The target is the ribonuclease P protein component of Fastidiosipila sanguinis.

Target sequence: MNLEKLKKNYEFSKVFKSGKRQFGRELSIYFVKNKLAYNRLGFTTVKKYGNAVQRNRERRLLREAYRNLEPQLKHGYDIVIMGRNSEKISDYHSVRADMLKLFTRAKLLEETTEICSE

Starting minibinder sequence: DEEEERREELINELMSLVQKRLMMKQDEGGGVSPSTAEEFVSALTSLLERKGVDESAKSRIVSRIKSLLSRGLSASRIFNRAYDAFEEILSQ

Computed backbone of the complex, before any changes:
């Protein structure tokens, strides 16, 4: 399944400036409702004086966690996920846990399965 | 649980202030201007007072942020370090 991506500076800026936001230990999310039947996703990081290997690993962890959680998400949002690119060593489980917490606080998760399974 | 949620919501408001006041302003690339830094510290202090943060935690937060601002760090680097500082101080 291919995710629609945010591509232009205007699209990122709109989410940053007019979107809601949640800040966590491993990452931050910015989101705004769109008029589409699906979500659009962008990844970015706070600029840091590190090497490309570290930045690529962080992007991979974020992407993997998002793919795992995406089936639980409501649709119709433009979402930007910003990695902190911190010195602390992150792993997949820490990133996923933080991302799930932020999506929960943002009310971006689908309703409980009892309603949907009726 | 409720106390942890209140702390996380406070940190979220503090980080939003950092982003809006420091990262959303034009950045000269070297550091935060003195007038922007002064305005930010004032806004930060007011927010902490409105949220009822105790004087010890408020003083430590303001001091830590002033130290970061005085080092000439870019707004992005301040943003990166602010979350850990807020969490460290507010969880004590």
């Amino acid at each position: 399944m291919n995710l629609e991506k945010l591509k232009k500076n205007y699209e990122f800026s709109k989410v940053f400036k007019s979107g809601k936001r949640q800040f966590g230990r491993e990452l931050s999310i910015y989101f705004v409702k769109n008029k589409l039947a699906y979500n659009r996703l962008g990844f970015t990081t706070v600029k840091k004086y590190g090497n490309a290997v570290q930045r690529n690993r962080e992007r991979r962890l974020l992407r993997e966690a998002y793919r795992n959680l995406e089936p639980q998400l409501k649709h119709g949002y433009d979402i930007v996920i910003m990695g902190r690119n911190s010195e602390k060593i992150s792993d997949y489980h820490s990133v996923r846990a933080d991302m799930l917490k932020l999506f929960t606080r943002a009310k971006l998760l689908e309703e409980t399965t009892e309603i949907c399974s009726e | 649980d409720e106390e942890e949620e209140r702390r996380e919501e406070l940190i979220n408001e503090l980080m939003s202030l950092v982003q809006k006041r420091l990262m959303m302003k034009q950045d000269e690339g070297g550091g935060v201007s003195p007038s922007t830094a002064e305005e930010f510290v004032s806004a930060l202090t007011s927010l902490l007072e409105r949220k009822g943060v105790d004087e010890s935690a408020k003083s430590r937060i303001v001091s830590r942020i002033k130290s970061l601002l005085s080092r000439g760090l870019s707004a992005s680097r301040i943003f990166n370090r602010a979350y850990d500082a807020f969490e460290e101080i507010l969880s004590q």

Nothing here was measured in a lab: every structure and every outcome is a computed prediction.

## Design 1: positions 20 and 79

Is the interaction with the target likely to be reinforced by p.Lys20Arg with p.Phe79Gln?

No, it is likely undermined, and the binder finds no reliable placement. In the starting design, binder Phe79 on helix 4 rests against target Phe23 and Val46, a greasy surface that probably suits glutamine poorly. On helix 1, arginine keeps a positive charge near target Arg21. Either edit could be responsible, and neither is kept.

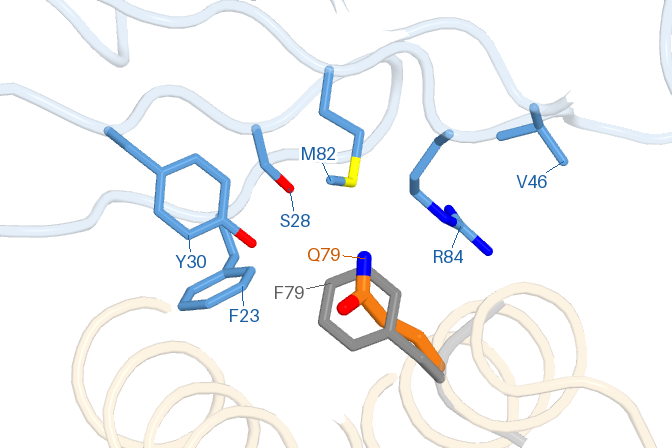
Binder p.Phe79Gln near target Phe23, Val46 and Met82, with the old side chain gray, the new one orange and target residues blue. Dashes in these pictures mark polar contacts in a single prediction; the discussion ignores those that don't recur across predictions.

## Design 2: position 23

What is the call on p.Met23Phe: keep, cut or indifferent?

Indifferent; predicted binding is flat. Binder Met23 on helix 1 has no consistent partner, whereas phenylalanine reaches target Phe16 and Val46. Other contacts come and go, with binder Asn80 leaving target Val46, so gains and losses may cancel. The starting design remains the running best.

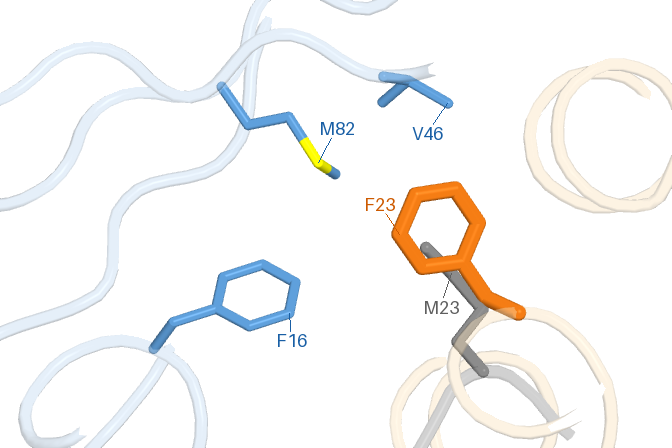
Binder p.Met23Phe with target Phe16, Val46 and Met82.

## Design 3: positions 8 and 87

Does the p.Glu8Asp and p.Glu87Arg variant weaken or strengthen the predicted association with the target?

It is predicted to weaken it, leaving no dependable bound arrangement. Binder Glu8 forms a salt bridge with target Lys101, and binder Glu87 forms one with target Arg25. Aspartate may be too short for the first, and arginine would turn the second into repulsion. Their effects cannot be separated, and both are dropped.

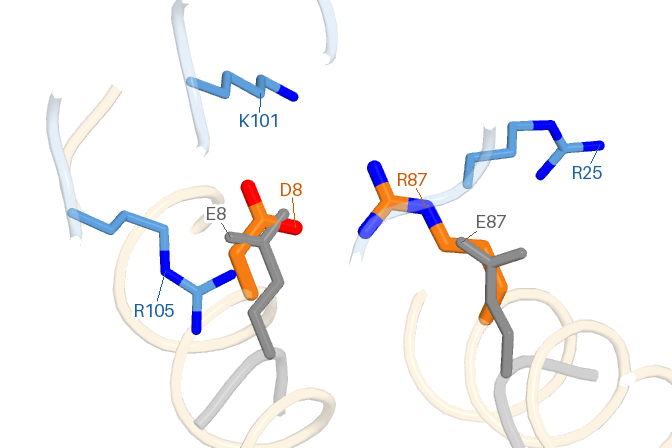
Binder p.Glu8Asp and p.Glu87Arg with target Arg25, Lys101 and Arg105.

## Design 4: position 16

Is the p.Ser16Asp variant predicted to bind more weakly than the running best, or more strongly?

More strongly, according to the prediction. Binder Ser16 on helix 1 only grazes target Arg21 and Phe23. Aspartate forms a salt bridge with that arginine and leans on the phenylalanine. The charge pairing appears to outweigh the loss of a hydrogen bond from binder Gln19 to target Arg21. This becomes the running best.

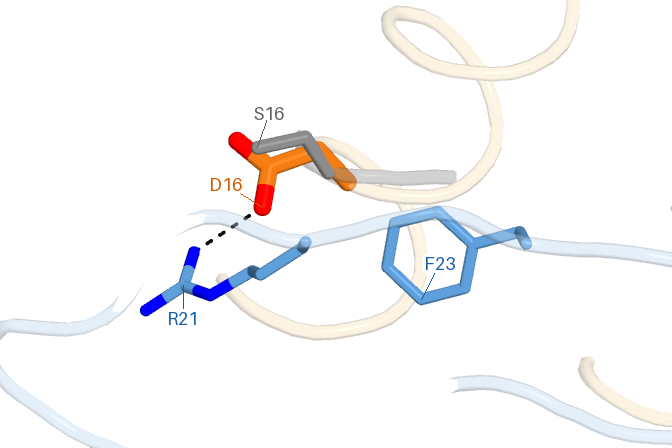
Binder p.Ser16Asp with target Arg21 and Phe23.

## Design 5: position 79

Does p.Phe79Leu help, hurt or make no difference?

It hurts predicted binding. In the running best, binder Phe79 spans target Phe23, Val46 and Met82, but leucine reaches only Phe23. Binder Asp16 and Gln19 also lose touch with target Phe23, although helix 1 gains contacts elsewhere. Being hydrophobic seems insufficient here without the breadth of a ring, and phenylalanine stays.

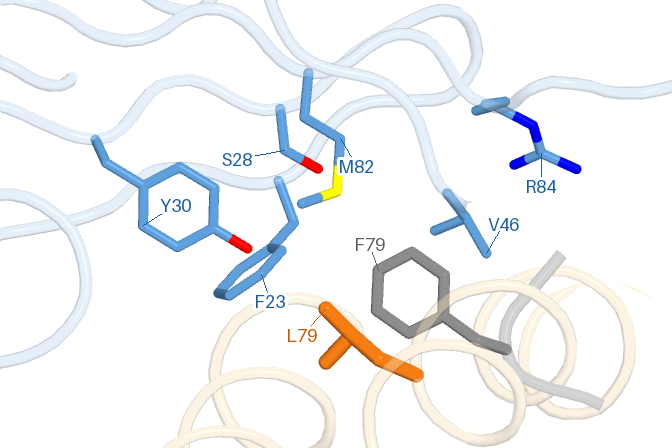
Binder p.Phe79Leu with target residues including Phe23, Val46 and Met82.

## Design 6: position 20

Is p.Lys20Asp likely to reinforce the interaction?

Yes, it is likely reinforced. Binder Lys20 holds a positive charge close to target Arg21, and aspartate replaces that repulsion with a salt bridge. One helical turn from binder Asp16, it gives the same arginine a second acidic partner, which plausibly explains the gain. The running best now carries p.Ser16Asp and p.Lys20Asp.

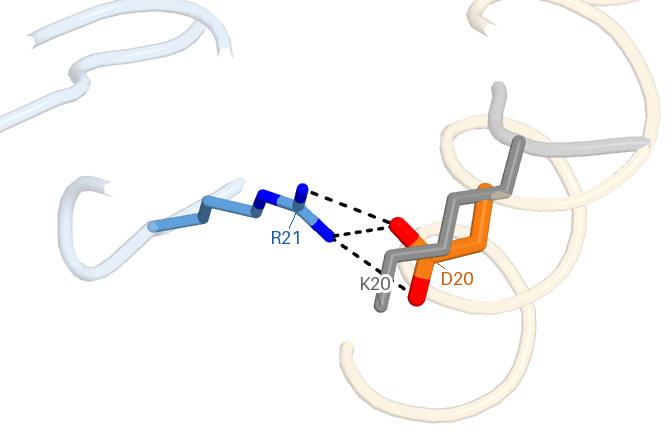
Binder p.Lys20Asp with target Arg21.

## Design 7: position 83

Keep, cut or indifferent: where does p.Tyr83Trp fall?

Cut; predicted binding worsens sharply. Binder Tyr83 on helix 4 lies against target Gly24, Arg25 and Arg84. With tryptophan, no trustworthy complex emerges. The larger double ring may not fit where tyrosine does, though there are no new contacts to confirm this.

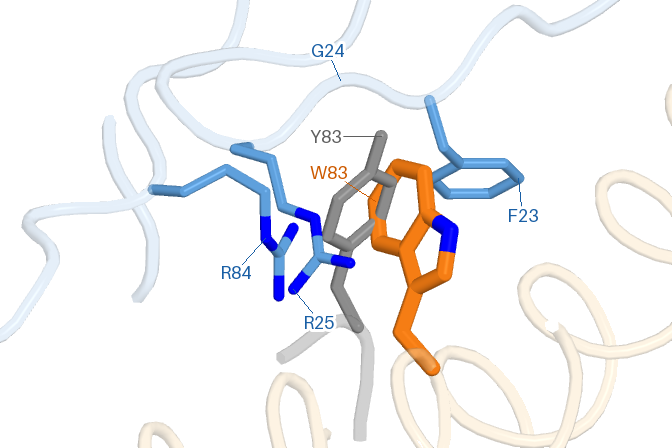
Binder p.Tyr83Trp with target Phe23, Gly24, Arg25 and Arg84.

## Design 8: positions 12 and 83

Does combining p.Asn12Trp with p.Tyr83Ala weaken or strengthen the modelled association?

It weakens the modelled association, and the binder docks differently. Binder Asn12 on helix 1 normally sits against target Gln22 and hydrogen-bonds to the backbone of target Phe23. Tryptophan instead lands among target Phe12, Phe16, Tyr30, Thr44, Val80 and Met82. Binder Ala83 meets target Phe16 and Arg21, having left the tyrosine's site.

The new hydrophobic contacts apparently fail to make up for the original arrangement. Neither edit can be blamed alone, and neither is carried forward.

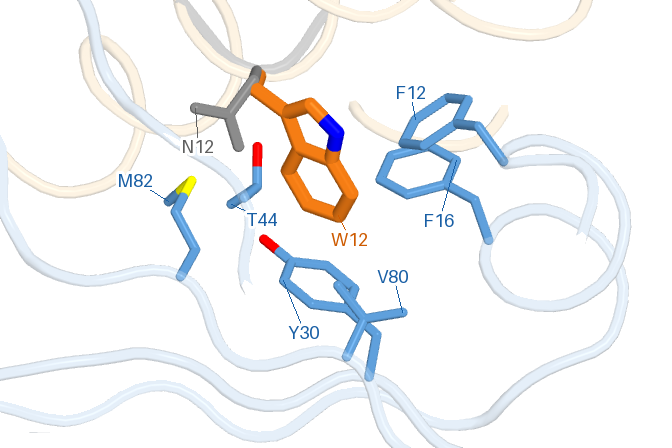
Binder p.Asn12Trp with target Phe12, Phe16, Tyr30, Thr44, Val80 and Met82, the old binder laid onto the new pose.

## Design 9: position 79

Would p.Phe79Trp make predicted binding weaker or stronger than in the running best?

Probably neither; the two are roughly equal. Tryptophan keeps target Phe23, trades Val46 and Met82 for Arg84, and hydrogen-bonds to the backbone of target Gly24. The binder shifts, and its Glu8 loses the salt bridge to target Lys101. A larger aromatic seems tolerated through this exchange of contacts, but Phe79 stays in the binder.

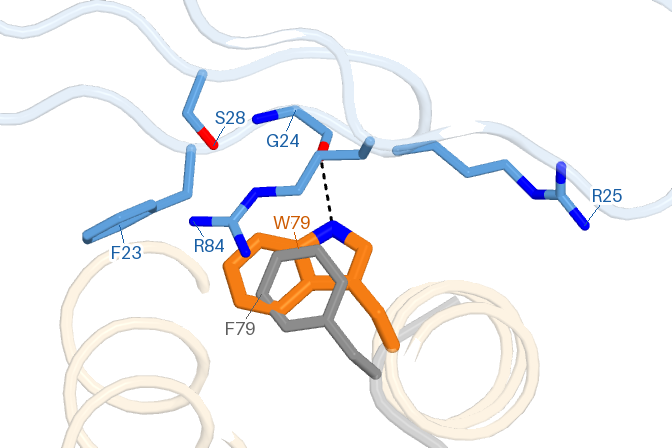
Binder p.Phe79Trp with target residues including Phe23, Gly24 and Arg84, the old binder laid onto the new pose.

## Design 10: position 12

How does p.Asn12Leu rate: helpful, harmful or neutral?

Very harmful to predicted binding, with no convincing placement on the target. Leucine is close to asparagine in size but lacks the amide that bonds to the backbone of target Phe23. That suggests the hydrogen bond matters more than simply filling the space. Binder Asn12 is retained.

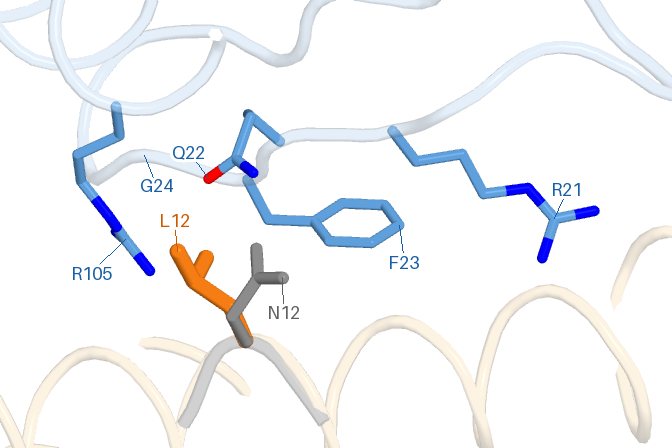
Binder p.Asn12Leu with target Arg21, Gln22, Phe23, Gly24 and Arg105, the variant laid onto the earlier design's pose.

## Design 11: positions 19 and 79

Are p.Gln19Tyr and p.Phe79Glu together likely to reinforce the interaction?

No, it is likely undermined, and badly. Binder Gln19 on helix 1 touches target Arg21, Phe23 and Tyr30, hydrogen-bonding to the last. Tyrosine keeps Arg21 and Tyr30 as neighbours, loses Phe23 and bonds to the backbone of target Phe16.

Binder Glu79 gives up the hydrophobic patch of target Phe23, Val46 and Met82 for a salt bridge with target Arg84. That may be a poor trade, though this design alone cannot separate the edits. Both are discarded.

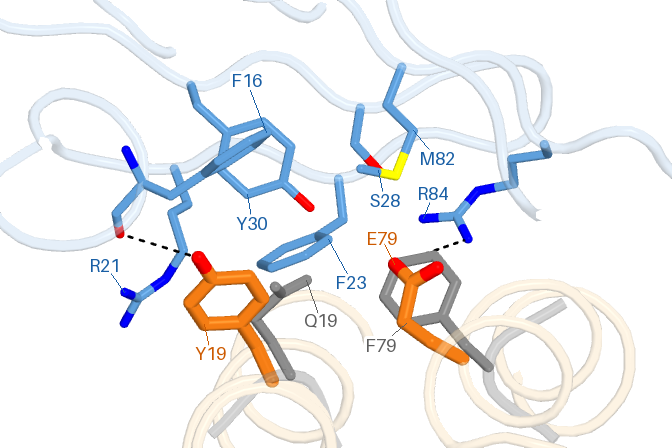
Binder p.Gln19Tyr and p.Phe79Glu with target residues including Phe16, Arg21, Phe23, Tyr30 and Arg84.

## Design 12: positions 20 and 76

What is the call on p.Asp20Gln with p.Ser76Glu: keep, cut or indifferent?

Cut; binding is expected to worsen. Neutral glutamine gives up the salt bridge from binder Asp20 and only skims target Arg21. On helix 4, binder Ser76 is at the fringe of target Val46 and Lys47, and glutamate settles against the valine without pairing with the lysine. The lost bridge is a plausible cause, but the glutamate may contribute too.

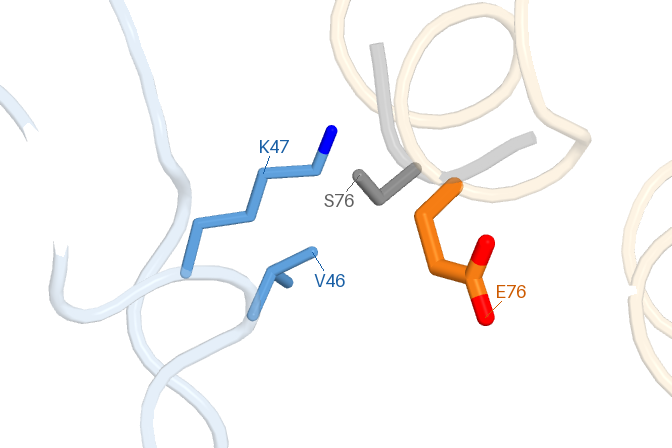
Binder p.Ser76Glu with target Val46 and Lys47.

## Design 13: position 80

Does p.Asn80Arg weaken or strengthen the computed association with the target?

It is predicted to weaken it greatly. Binder Asn80 on helix 4 nestles against target Val46, while arginine makes only glancing contact with target Ser86 and Lys88. The binder shifts, breaking the salt bridge from its Glu8 to target Lys101 and the hydrogen bond from its Gln19 to target Tyr30. A long positive side chain probably fits poorly near target Arg84 and Lys88, and the edit is dropped.

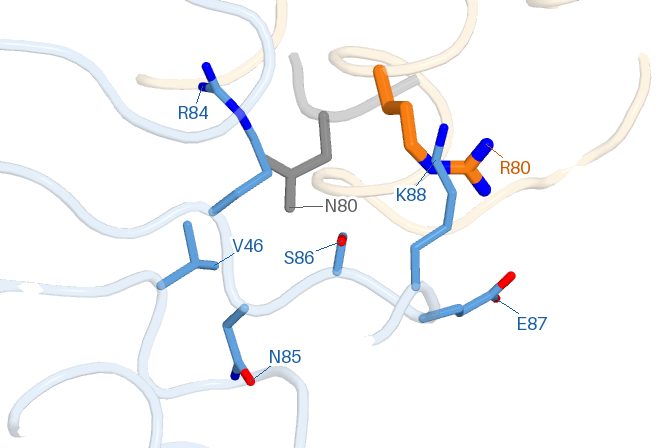
Binder p.Asn80Arg with target Val46 and the stretch from Arg84 to Lys88.

## Design 14: position 19

Would p.Gln19Tyr alone be expected to bind more weakly than the running best, or more strongly?

Probably neither; the predictions come out about level. Tyrosine covers target Arg21, Phe23 and Tyr30 as glutamine does, but without the hydrogen bond to Tyr30. The ring may compensate for that bond. The edit is not kept, but its neutrality points to p.Phe79Glu as the main liability in design 11.

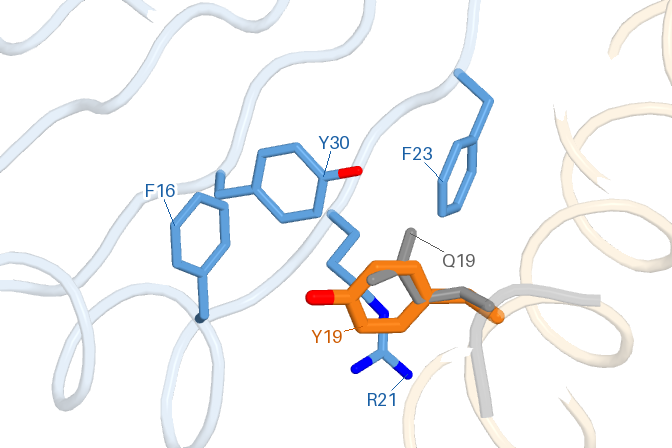
Binder p.Gln19Tyr with target Phe16, Arg21, Phe23 and Tyr30.

## Design 15: position 12

Does p.Asn12Val help, hurt or leave things as they are?

It hurts predicted binding severely, and no credible complex forms. Like leucine, valine has no side-chain group that can bond to the backbone of target Phe23, and its branching is also less comfortable in a helix. The shared result supports a need for asparagine's polar contact, so binder Asn12 stays.

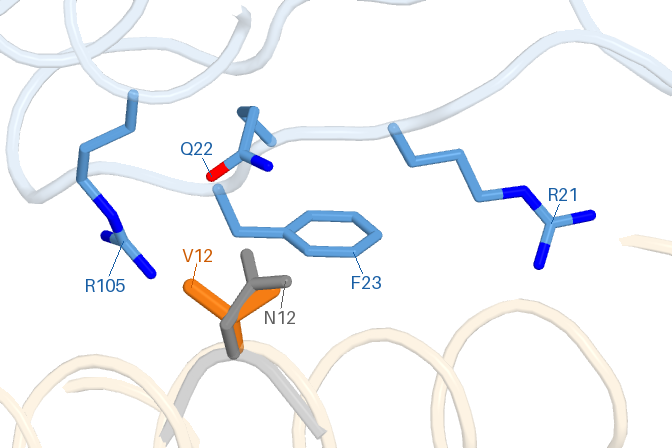
Binder p.Asn12Val with target Arg21, Gln22, Phe23 and Arg105, the variant laid onto the earlier design's pose.

## Design 16: positions 19 and 23

Is the interaction likely to be reinforced by p.Gln19Phe with p.Met23Phe?

Yes, it is likely reinforced. Binder Phe19 loses glutamine's hydrogen bond but keeps target Arg21, Phe23 and Tyr30 and adds target Phe16. One turn along, binder Phe23 reaches target Val46 and Met82, where methionine had no lasting contact.

The two rings plausibly cover one continuous hydrophobic surface. Since p.Met23Phe was neutral in the starting design and p.Gln19Phe is never tried alone, the credit belongs to the pair. Both are kept.

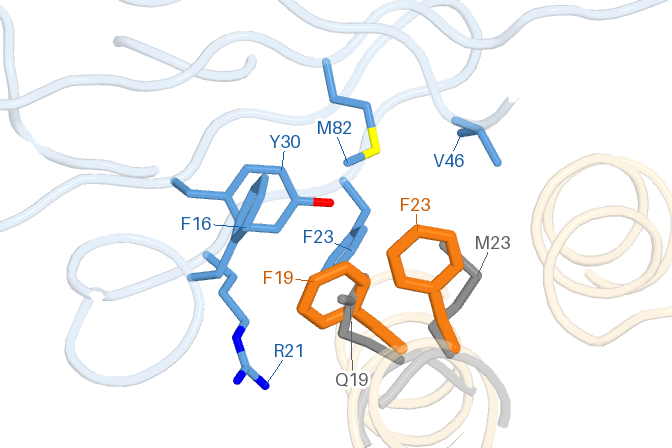
Binder p.Gln19Phe and p.Met23Phe with target Phe16, Arg21, Phe23, Tyr30, Val46 and Met82.

## The overall best

Design 16 is the best overall, carrying p.Ser16Asp, p.Gln19Phe, p.Lys20Asp and p.Met23Phe, all on helix 1. It is confidently placed on the target and predicted to bind far better than the starting design.

Final sequence: DEEEERREELINELMDLVFDRLFMKQDEGGGVSPSTAEEFVSALTSLLERKGVDESAKSRIVSRIKSLLSRGLSASRIFNRAYDAFEEILSQ

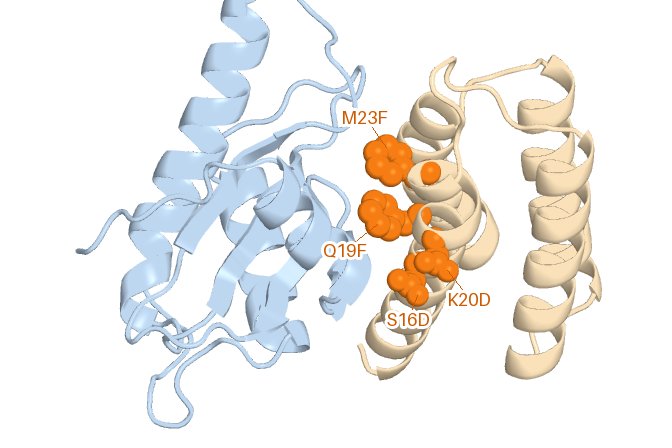
The whole final complex, with the target pale blue, the binder pale orange and the side chains that differ from the start as orange spheres.

## What does this target want from a binder?

The predictions favor a hydrophobic centre bordered by acidic side chains. Phenylalanines at binder positions 19, 23 and 79, assisted by binder Met15, cover target Phe16, Phe23, Tyr30, Val46 and Met82. Position 79 does best with an aromatic ring: tryptophan is tolerated, while leucine and, by inference, glutamate are unfavorable.

Around that centre, the predictions favor aspartates at binder positions 16 and 20 facing target Arg21. Binder Glu8 and Glu87 pair with target Lys101 and Arg25 and seem worth preserving, though they were only changed together.

They also favor keeping binder Asn12 for its bond to the target backbone, Tyr83 against target Gly24 and Arg25, and the compact Asn80 beside target Val46. The choices to avoid are hydrophobic replacements at binder position 12, tryptophan at 83, and positive charge at 20 or 80.